The target is a DUF6953 family protein from Acinetobacter, possibly just one domain of it.

Target sequence: MIQALIARLTSHLAYYKLLNHEELIGILCIEYESAYVTINDQGNQVIDKKLLKAFKKITETTVVWDRAQRAWRLREEHDLVGSRMQ

The site spans a helix, the loop that follows it and a stretch of strand, mixing exposed hydrophobic side chains with glutamates. The binder is a nanobody with three binding loops, CDR1 to CDR3, and numbering runs sequentially along each chain.

Starting binder: QVQLQESGGGLVQAGGSLRLSCAASGSISSFNLLTWYRQAPGKQREWVATMLSETRMKYASSVEGRFTLSRDNAKNTVYLQMNSLKPEDTAVYYCNLFYFFEKYWGQGTQVTVSS

In silico complex, binder last:
Amino acid sequence: MIQALIARLTSHLAYYKLLNHEELIGILCIEYESAYVTINDQGNQVIDKKLLKAFKKITETTVVWDRAQRAWRLREEHDLVGSRMQ
Amino acid sequence: QVQLQESGGGLVQAGGSLRLSCAASGSISSFNLLTWYRQAPGKQREWVATMLSETRMKYASSVEGRFTLSRDNAKNTVYLQMNSLKPEDTAVYYCNLFYFFEKYWGQGTQVTVSS
């Protein structure tokens, strides 16, 4: 399940170039019966840390977090080496 | 595109029960992440319950054990069964649906629990 889901997220990134939290929740909600999604006591949607950890491990060299866009994107040639945060 | 309509609110004595309905119109395939919130006068909106999936429901601690989510797919409706009502449950209740990257809100239904 989790590895197939990460392949799906990677395909989203390859096609749409960005993956933000709302998009990730939408994919999980519609396609995966809200697997790895819960809600906290304030009513905010939260993604399970196990999914995020696995995603980060599998995409360690290929995907970065873009702070300005608040989204995951594919690593680019000009990105800082060794950093997930750009 | 999606419209939500709450109903079933009203006046009830403490210890009583009500069933709220959130009926959806439009083309929807899922009620995943359908959420009930409530707001009392002068207070911030507070989370009540969420239908995470067909089989996974989550409730705020203040209502757990007293409120139950269910659904009727034929009627495109999610229900909130509210038992053992307390005056503190008095509020306008809103349903919210996150669907295809958009959030949809209903207009709300008033629940008043008298002592």
């Amino acid at each position: 399940m989790i590895q197939a889901l990460i392949a799906r997220l990677t395909s989203h990134l390859a096609y749409y170039k960005l993956l933000n939290h709302e998009e990730l929740i939408g994919i999980l909600c519609i396609e995966y019966e809200s697997a790895y999604v819960t809600i906290n006591d304030q009513g905010n949607q939260v993604i399970d840390k196990k999914l995020l950890k696995a995603f980060k491990k599998i995409t360690e060299t290929t995907v970065v977090w873009d702070r300005a866009q608040r989204a995951w994107r594919l690593r680019e040639e000009h990105d800082l080496v060794g950093s997930r945060m750009q | 595109q999606v419209q939500l309509q709450e109903s079933g609110g009203g006046l009830v004595q403490a210890g009583g029960s009500l069933r709220l309905s959130c009926a959806a119109s439009g083309s929807i395939s899922s009620f995943n992440l359908l959420t009930w919130y409530r707001q009392a006068p002068g207070k911030q909106r507070e989370w009540v319950a969420t239908m995470l999936s067909e089989t996974r429901m989550k409730y705020a601690s203040s209502v757990e054990g007293r409120f139950t989510l269910s659904r009727d797919n034929a009627k495109n409706t999610v229900y909130l069964q509210m038992n053992s009502l307390k005056p503190e449950d008095t509020a306008v209740y809103y349903c919210n649906l996150f669907y295809f990257f958009e959030k949809y809100w209903g207009q709300g239904t008033q629940v008043t629990v008298s002592s």

All structures and binding outcomes here are computed predictions, with no experimental measurement behind them. Each variant changes the binder and is compared with the current lead, initially the starting design.

## Variant 1: positions 100 and 103

Does the binder bind the target better with Phe100→Ser and Lys103→Ile?

Prediction: No, far worse. In CDR3, Phe100 rests against target Ile30, while Lys103 only grazes target Glu22 and Gln45. The variant has no reliable modelled pose. Stripping the ring from a hydrophobic contact is a plausible cause, but the charge is lost at the same time.

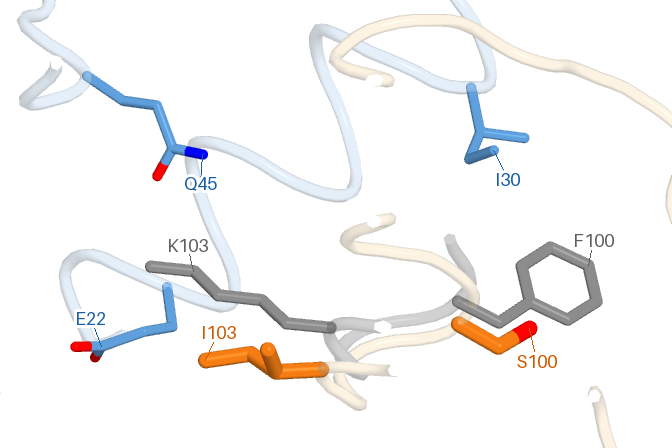
Phe100→Ser and Lys103→Ile near target Glu22, Ile30 and Gln45, with old side chains gray, new ones orange and target residues blue. Dashes in these pictures mark polar contacts in a single prediction; a bond that most other predictions lack is treated as absent in the text.

## Variant 2: positions 52 and 103

Would the variant with Leu52→Ile and Lys103→His bind less well than the current lead?

Prediction: No, it would bind better. In CDR2, Ile52 keeps the backbone hydrogen bond to target Ser34 and extends its packing from target Thr38 to Val37 and Ile39, suggesting a closer fit along the strand. His103 gains a hydrogen bond to target Glu22. Either change could be responsible, and both carry forward.

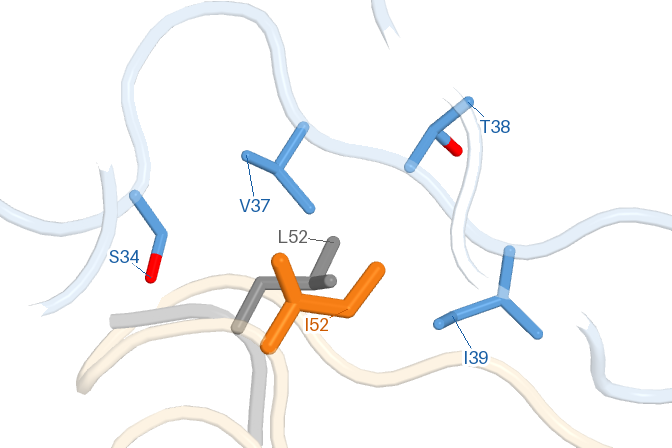
Leu52→Ile beside target Ser34, Val37, Thr38 and Ile39.

## Variant 3: positions 32 and 56

Would Asn32→Lys and Arg56→Val make the binder better?

Prediction: Probably not; it looks far worse. Asn32 in CDR1 now only brushes the target, but Arg56 in CDR2 hydrogen-bonds to the backbone of target Ser34 and Val37. Valine's side chain cannot make those bonds, which may be why no dependable pose emerges.

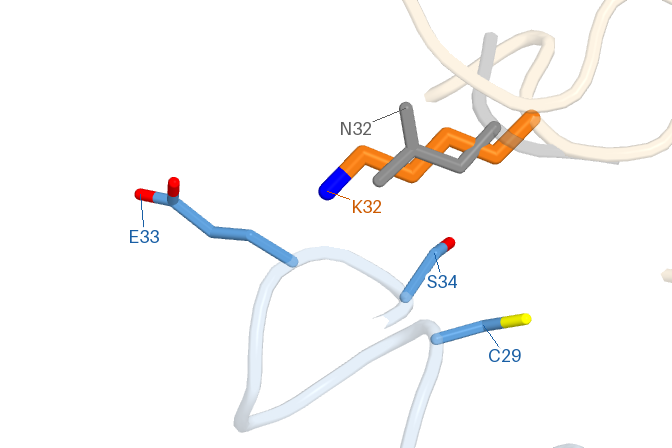
Asn32→Lys beside target Cys29, Glu33 and Ser34.

## Variant 4: positions 58 and 101

Is Lys58→Arg with Phe101→Met positive, negative or null for affinity?

Prediction: Null, most likely. In CDR2, Arg58 still lies against target Ile39 but lacks lysine's hydrogen bond to its backbone. In CDR3, Phe101 covers target Glu23, Gly26 and Ile27, whereas Met101 sits against target Glu22 and Glu23. Flexible methionine may find enough alternative packing to compensate. The current lead stays.

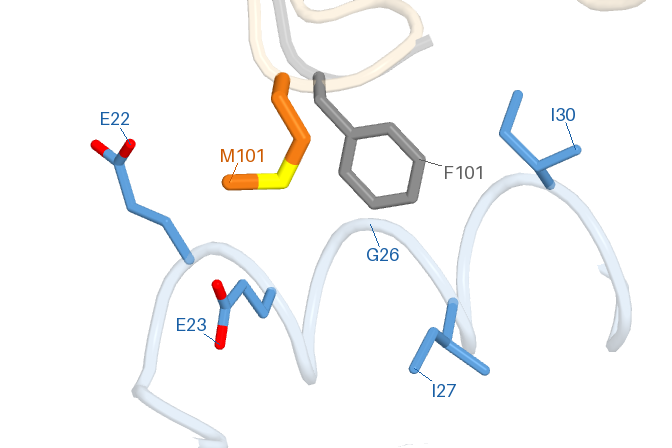
Phe101→Met beside target Glu22, Glu23, Gly26, Ile27 and Ile30.

## Variant 5: positions 50 and 98

If we swap in Thr50→Ser and Phe98→Gly, does the binder hold onto the target any differently?

Prediction: Yes, it loses hold badly. Thr50 in CDR2 touches target Ile39, and Phe98 in CDR3 lies over target Glu22, Ile25 and Gly26. Removing a methyl group and a whole ring probably leaves gaps at both patches, and the model finds no convincing pose.

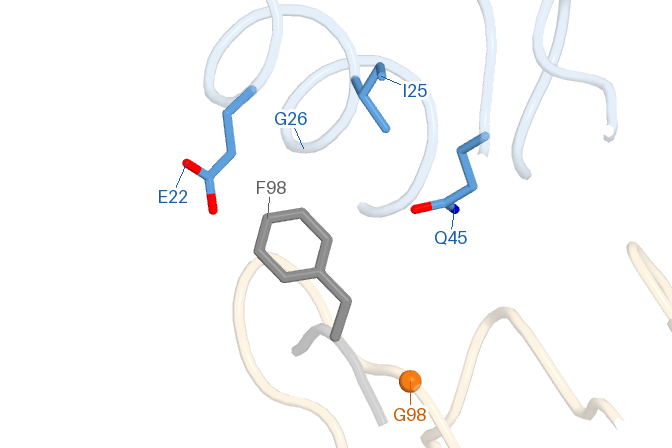
Phe98→Gly beside target Glu22, Ile25, Gly26 and Gln45.

## Variant 6: positions 53 and 101

Do Ser53→Leu and Phe101→Asp improve complementarity with the target?

Prediction: No, binding worsens sharply, leaving no trustworthy pose. Ser53 in CDR2 skims target Glu33 and Ser34, where leucine may be too bulky. Aspartate replaces the ring on the helix with a negative charge near target Glu22 and Glu23. Crowding, repulsion or both could be at work.

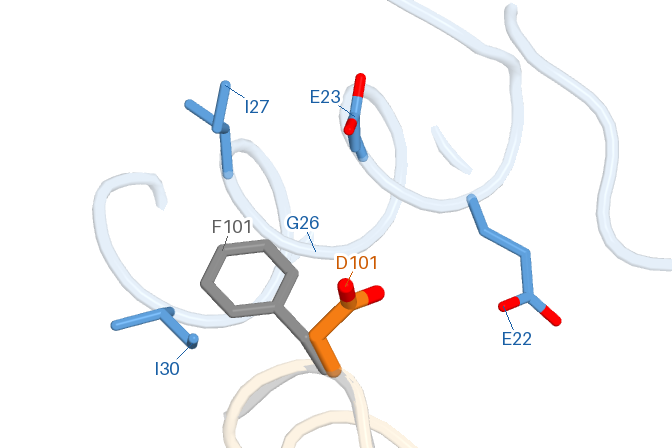
Phe101→Asp, laid onto the earlier design's pose, near target Glu22, Glu23, Gly26, Ile27 and Ile30.

## Variant 7: positions 32 and 56

Does the binder bind the target better with Asn32→Gly and Arg56→Val?

Prediction: No, far worse. The pose is again uncertain, whether position 32 holds a long lysine or a tiny glycine. That points to the shared loss of Arg56 and its bonds to the target backbone, although Val56 is never tested alone.

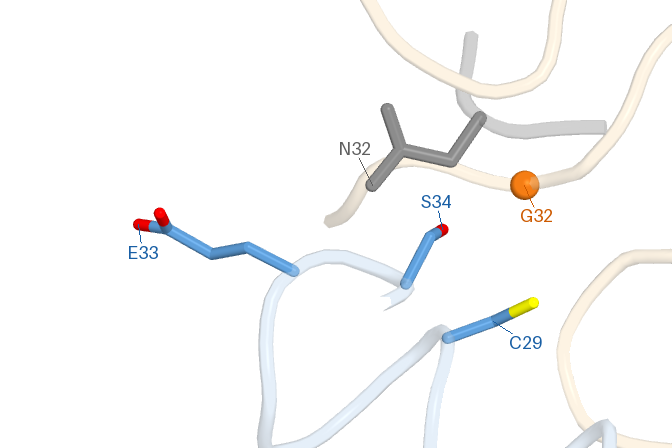
Asn32→Gly beside target Cys29, Glu33 and Ser34.

## Variant 8: position 98

Would the Phe98→Ile variant bind less well than the current lead?

Prediction: Yes, less well. Isoleucine gives up the ring's packing on target Glu22, Ile25 and Gly26, making only glancing contact with target Cys29 and Gln45. Binder His103 also loses its hydrogen bond. Being hydrophobic seems insufficient here: the shorter, branched side chain apparently lacks the reach.

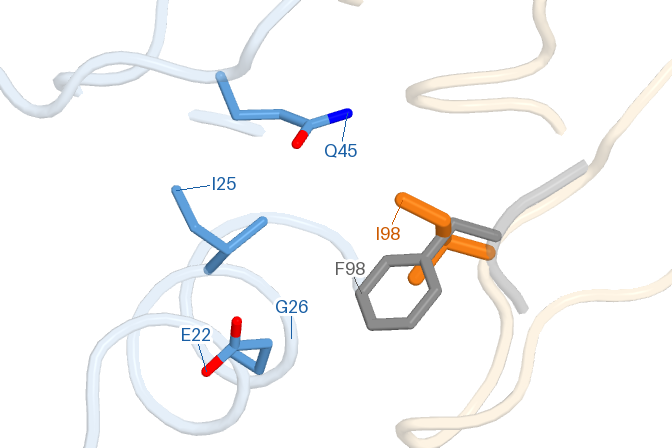
Phe98→Ile beside target Glu22, Ile25, Gly26 and Gln45.

## Variant 9: positions 33 and 101

Would Leu33→Ala and Phe101→Tyr make the binder better?

Prediction: Probably not; it looks far worse. Leu33 in CDR1 nestles against target Cys29 and Gln45, and alanine would shrink that contact. Tyr101 adds a hydroxyl that the helix surface may not accommodate. With no settled pose and two changes, the cause stays open.

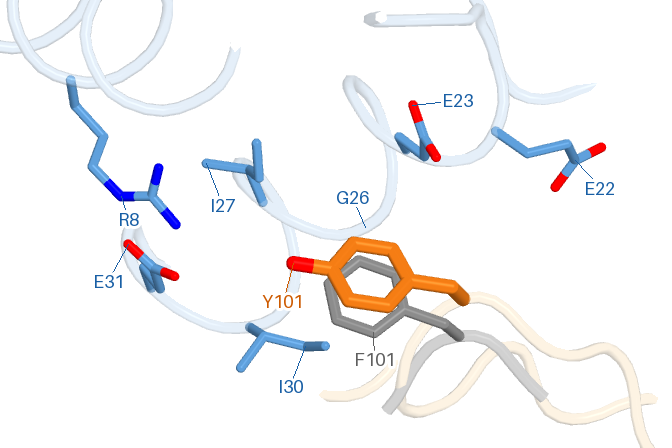
Phe101→Tyr near target Glu23, Gly26, Ile27, Ile30 and Glu31.

## Variant 10: positions 29 and 31

Is Ser29→Gly with Phe31→Arg positive, negative or null for affinity?

Prediction: Positive, most likely. Neither original CDR1 residue touches the target steadily, and nor does Gly29. Arg31, however, lies along target Ile30 and hydrogen-bonds to its backbone, using both its hydrocarbon stem and its polar tip. That offers an explanation, though glycine may also help the loop adjust. Both changes carry forward.

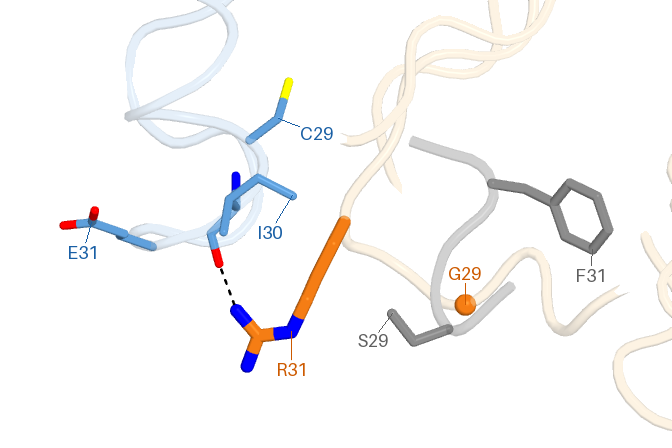
Phe31→Arg and Ser29→Gly, with the old binder laid onto the new pose, near target Cys29, Ile30 and Glu31.

## Variant 11: position 33

If we swap in Leu33→Ile, does the binder hold onto the target any differently?

Prediction: Yes, it holds on better. Ile33 keeps contact with target Cys29 and Gln45 but lets go of target Val37, so its own contacts do not explain the gain. The interface may settle differently: binder Phe98 reaches target Gln45, Phe101 reaches target Ile30, and Lys58 bonds to the backbone of target Ile39. Other contacts go, including His103's hydrogen bond. This becomes the current lead.

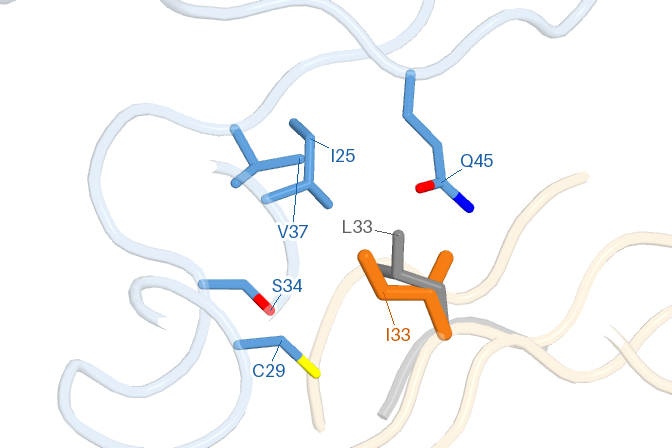
Leu33→Ile among target Ile25, Cys29, Ser34, Val37 and Gln45.

## Variant 12: position 53

Does Ser53→Tyr improve complementarity with the target?

Prediction: No, binding worsens sharply. Serine makes only light contact with target Glu33 and Ser34, yet this change alone leaves no credible pose. Together with the Leu53 variant, it suggests there is little room beside the target loop.

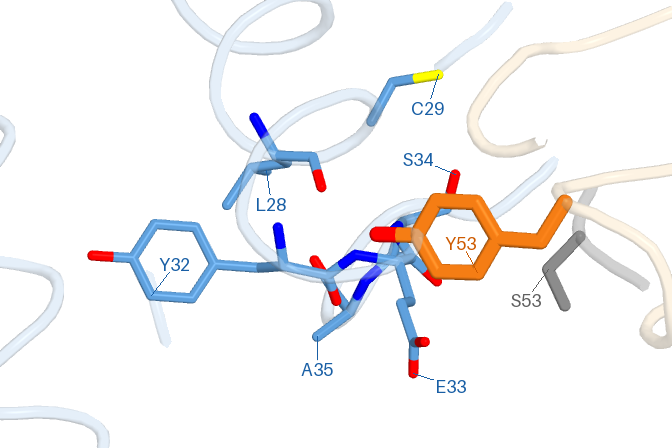
Ser53→Tyr, laid onto the earlier design's pose, near target Tyr32, Glu33, Ser34 and Ala35.

## Variant 13: positions 52 and 101

Does the binder bind the target better with Ile52→Ser and Phe101→His?

Prediction: No, far worse. Ile52 packs against target Val37 and Ile39, while Phe101 spans target Glu23, Gly26, Ile27 and Ile30. Both replacements are smaller and more polar, probably a poor match for these largely hydrophobic patches. The model cannot place the variant reliably.

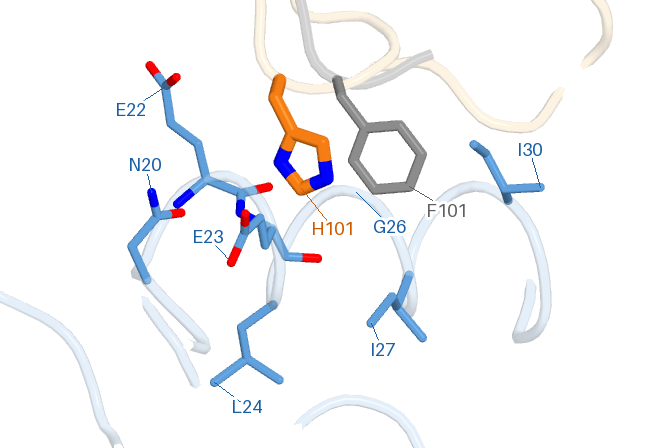
Phe101→His, laid onto the earlier design's pose, near target Glu23, Gly26, Ile27 and Ile30.

## Variant 14: positions 33 and 98

Would the variant with Ile33→Leu and Phe98→Tyr bind less well than the current lead?

Prediction: Yes, less well. Leu33 regains target Val37, but binder Phe101 slips off target Ile30. Tyr98 stays on target Ile25 and Gly26, trading contact with target Gln45 for a hydrogen bond to the backbone of target Glu22. Undoing the earlier gain at position 33 could explain the drop, so tyrosine is not necessarily harmful.

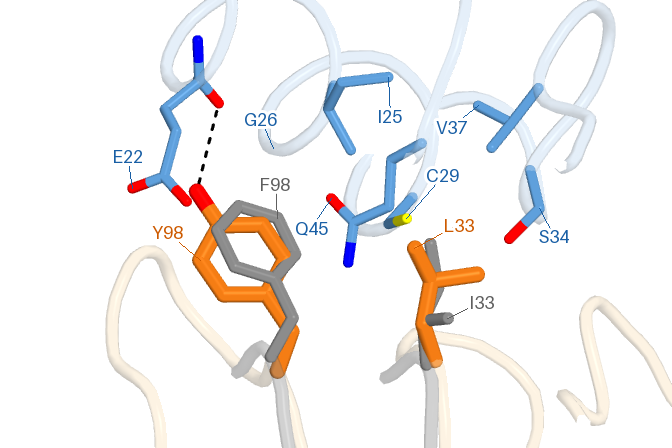
Ile33→Leu and Phe98→Tyr among target Glu22, Ile25, Gly26, Cys29, Val37 and Gln45.

## Variant 15: positions 58 and 101

Would Lys58→Arg and Phe101→Ile make the binder better?

Prediction: Probably not; it looks worse. Arg58 keeps the hydrogen bond to the backbone of target Ile39 and adds packing there. Ile101 abandons the ring's broad footprint and merely grazes target Glu22 and Glu23. Since Arg58 also appears in the neutral Met101 variant, the lost helix packing is the likelier cause.

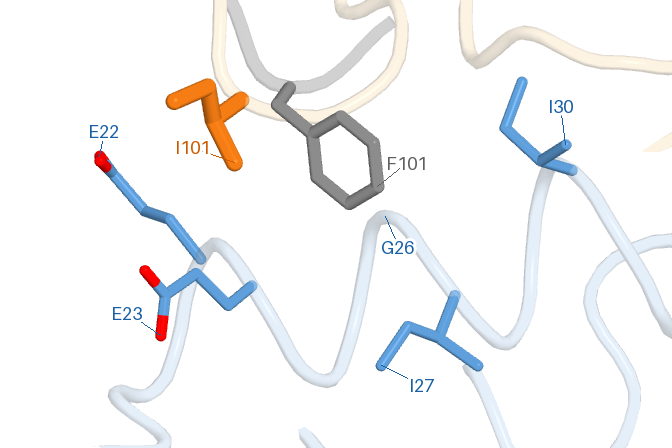
Phe101→Ile beside target Glu22, Glu23, Gly26, Ile27 and Ile30.

## Variant 16: positions 31 and 52

Is Arg31→Ser with Ile52→Arg positive, negative or null for affinity?

Prediction: Strongly negative, most likely, with no clear pose. Serine is too short to replace Arg31's contacts with target Ile30 and the salt bridge it now makes with target Glu33. Arg52 brings a long, charged side chain to target Val37 and Ile39. Either could upset the interface.

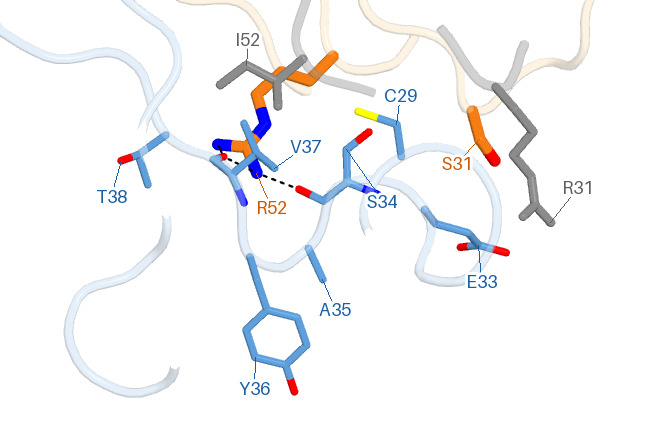
Ile52→Arg and Arg31→Ser near target Cys29, Glu33, Ser34, Val37 and Thr38.

## What this target wants from a binder

The best design is variant 11, carrying Ser29→Gly, Phe31→Arg, Leu33→Ile, Leu52→Ile and Lys103→His. It has a confidently modelled interface and is predicted to bind far better than the start.

Final binder: QVQLQESGGGLVQAGGSLRLSCAASGSIGSRNILTWYRQAPGKQREWVATMISETRMKYASSVEGRFTLSRDNAKNTVYLQMNSLKPEDTAVYYCNLFYFFEHYWGQGTQVTVSS

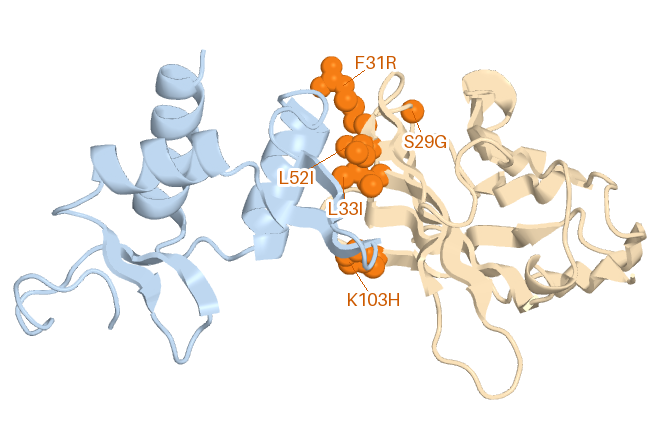
The whole final complex, with the target pale blue, the binder pale orange and side chains that differ from the start as orange spheres.

On the target helix, the predictions favor broad hydrophobic coverage from binder Phe98, Phe100 and Phe101, which together span target Ile25, Gly26, Ile27 and Ile30. They prefer isoleucine to leucine at binder position 33, against target Cys29. They also favor designs with Arg31, which reaches target Ile30 and Glu33.

Along the target loop and strand, the favored designs pack binder Ile52 against target Val37 and Ile39, while Arg56 and Lys58 hydrogen-bond to exposed backbone. Binder Thr50 and framework Trp47 add packing on target Ile39, and framework Tyr37 bonds to the backbone of target Gly43, though these framework residues are never varied.

The clearest predicted warnings, from single changes, are against bulk at binder position 53 and isoleucine in place of Phe98. Paired changes suggest, less certainly, keeping Arg56 and avoiding small or charged replacements at the hydrophobic contacts, especially an acid near the target's glutamates.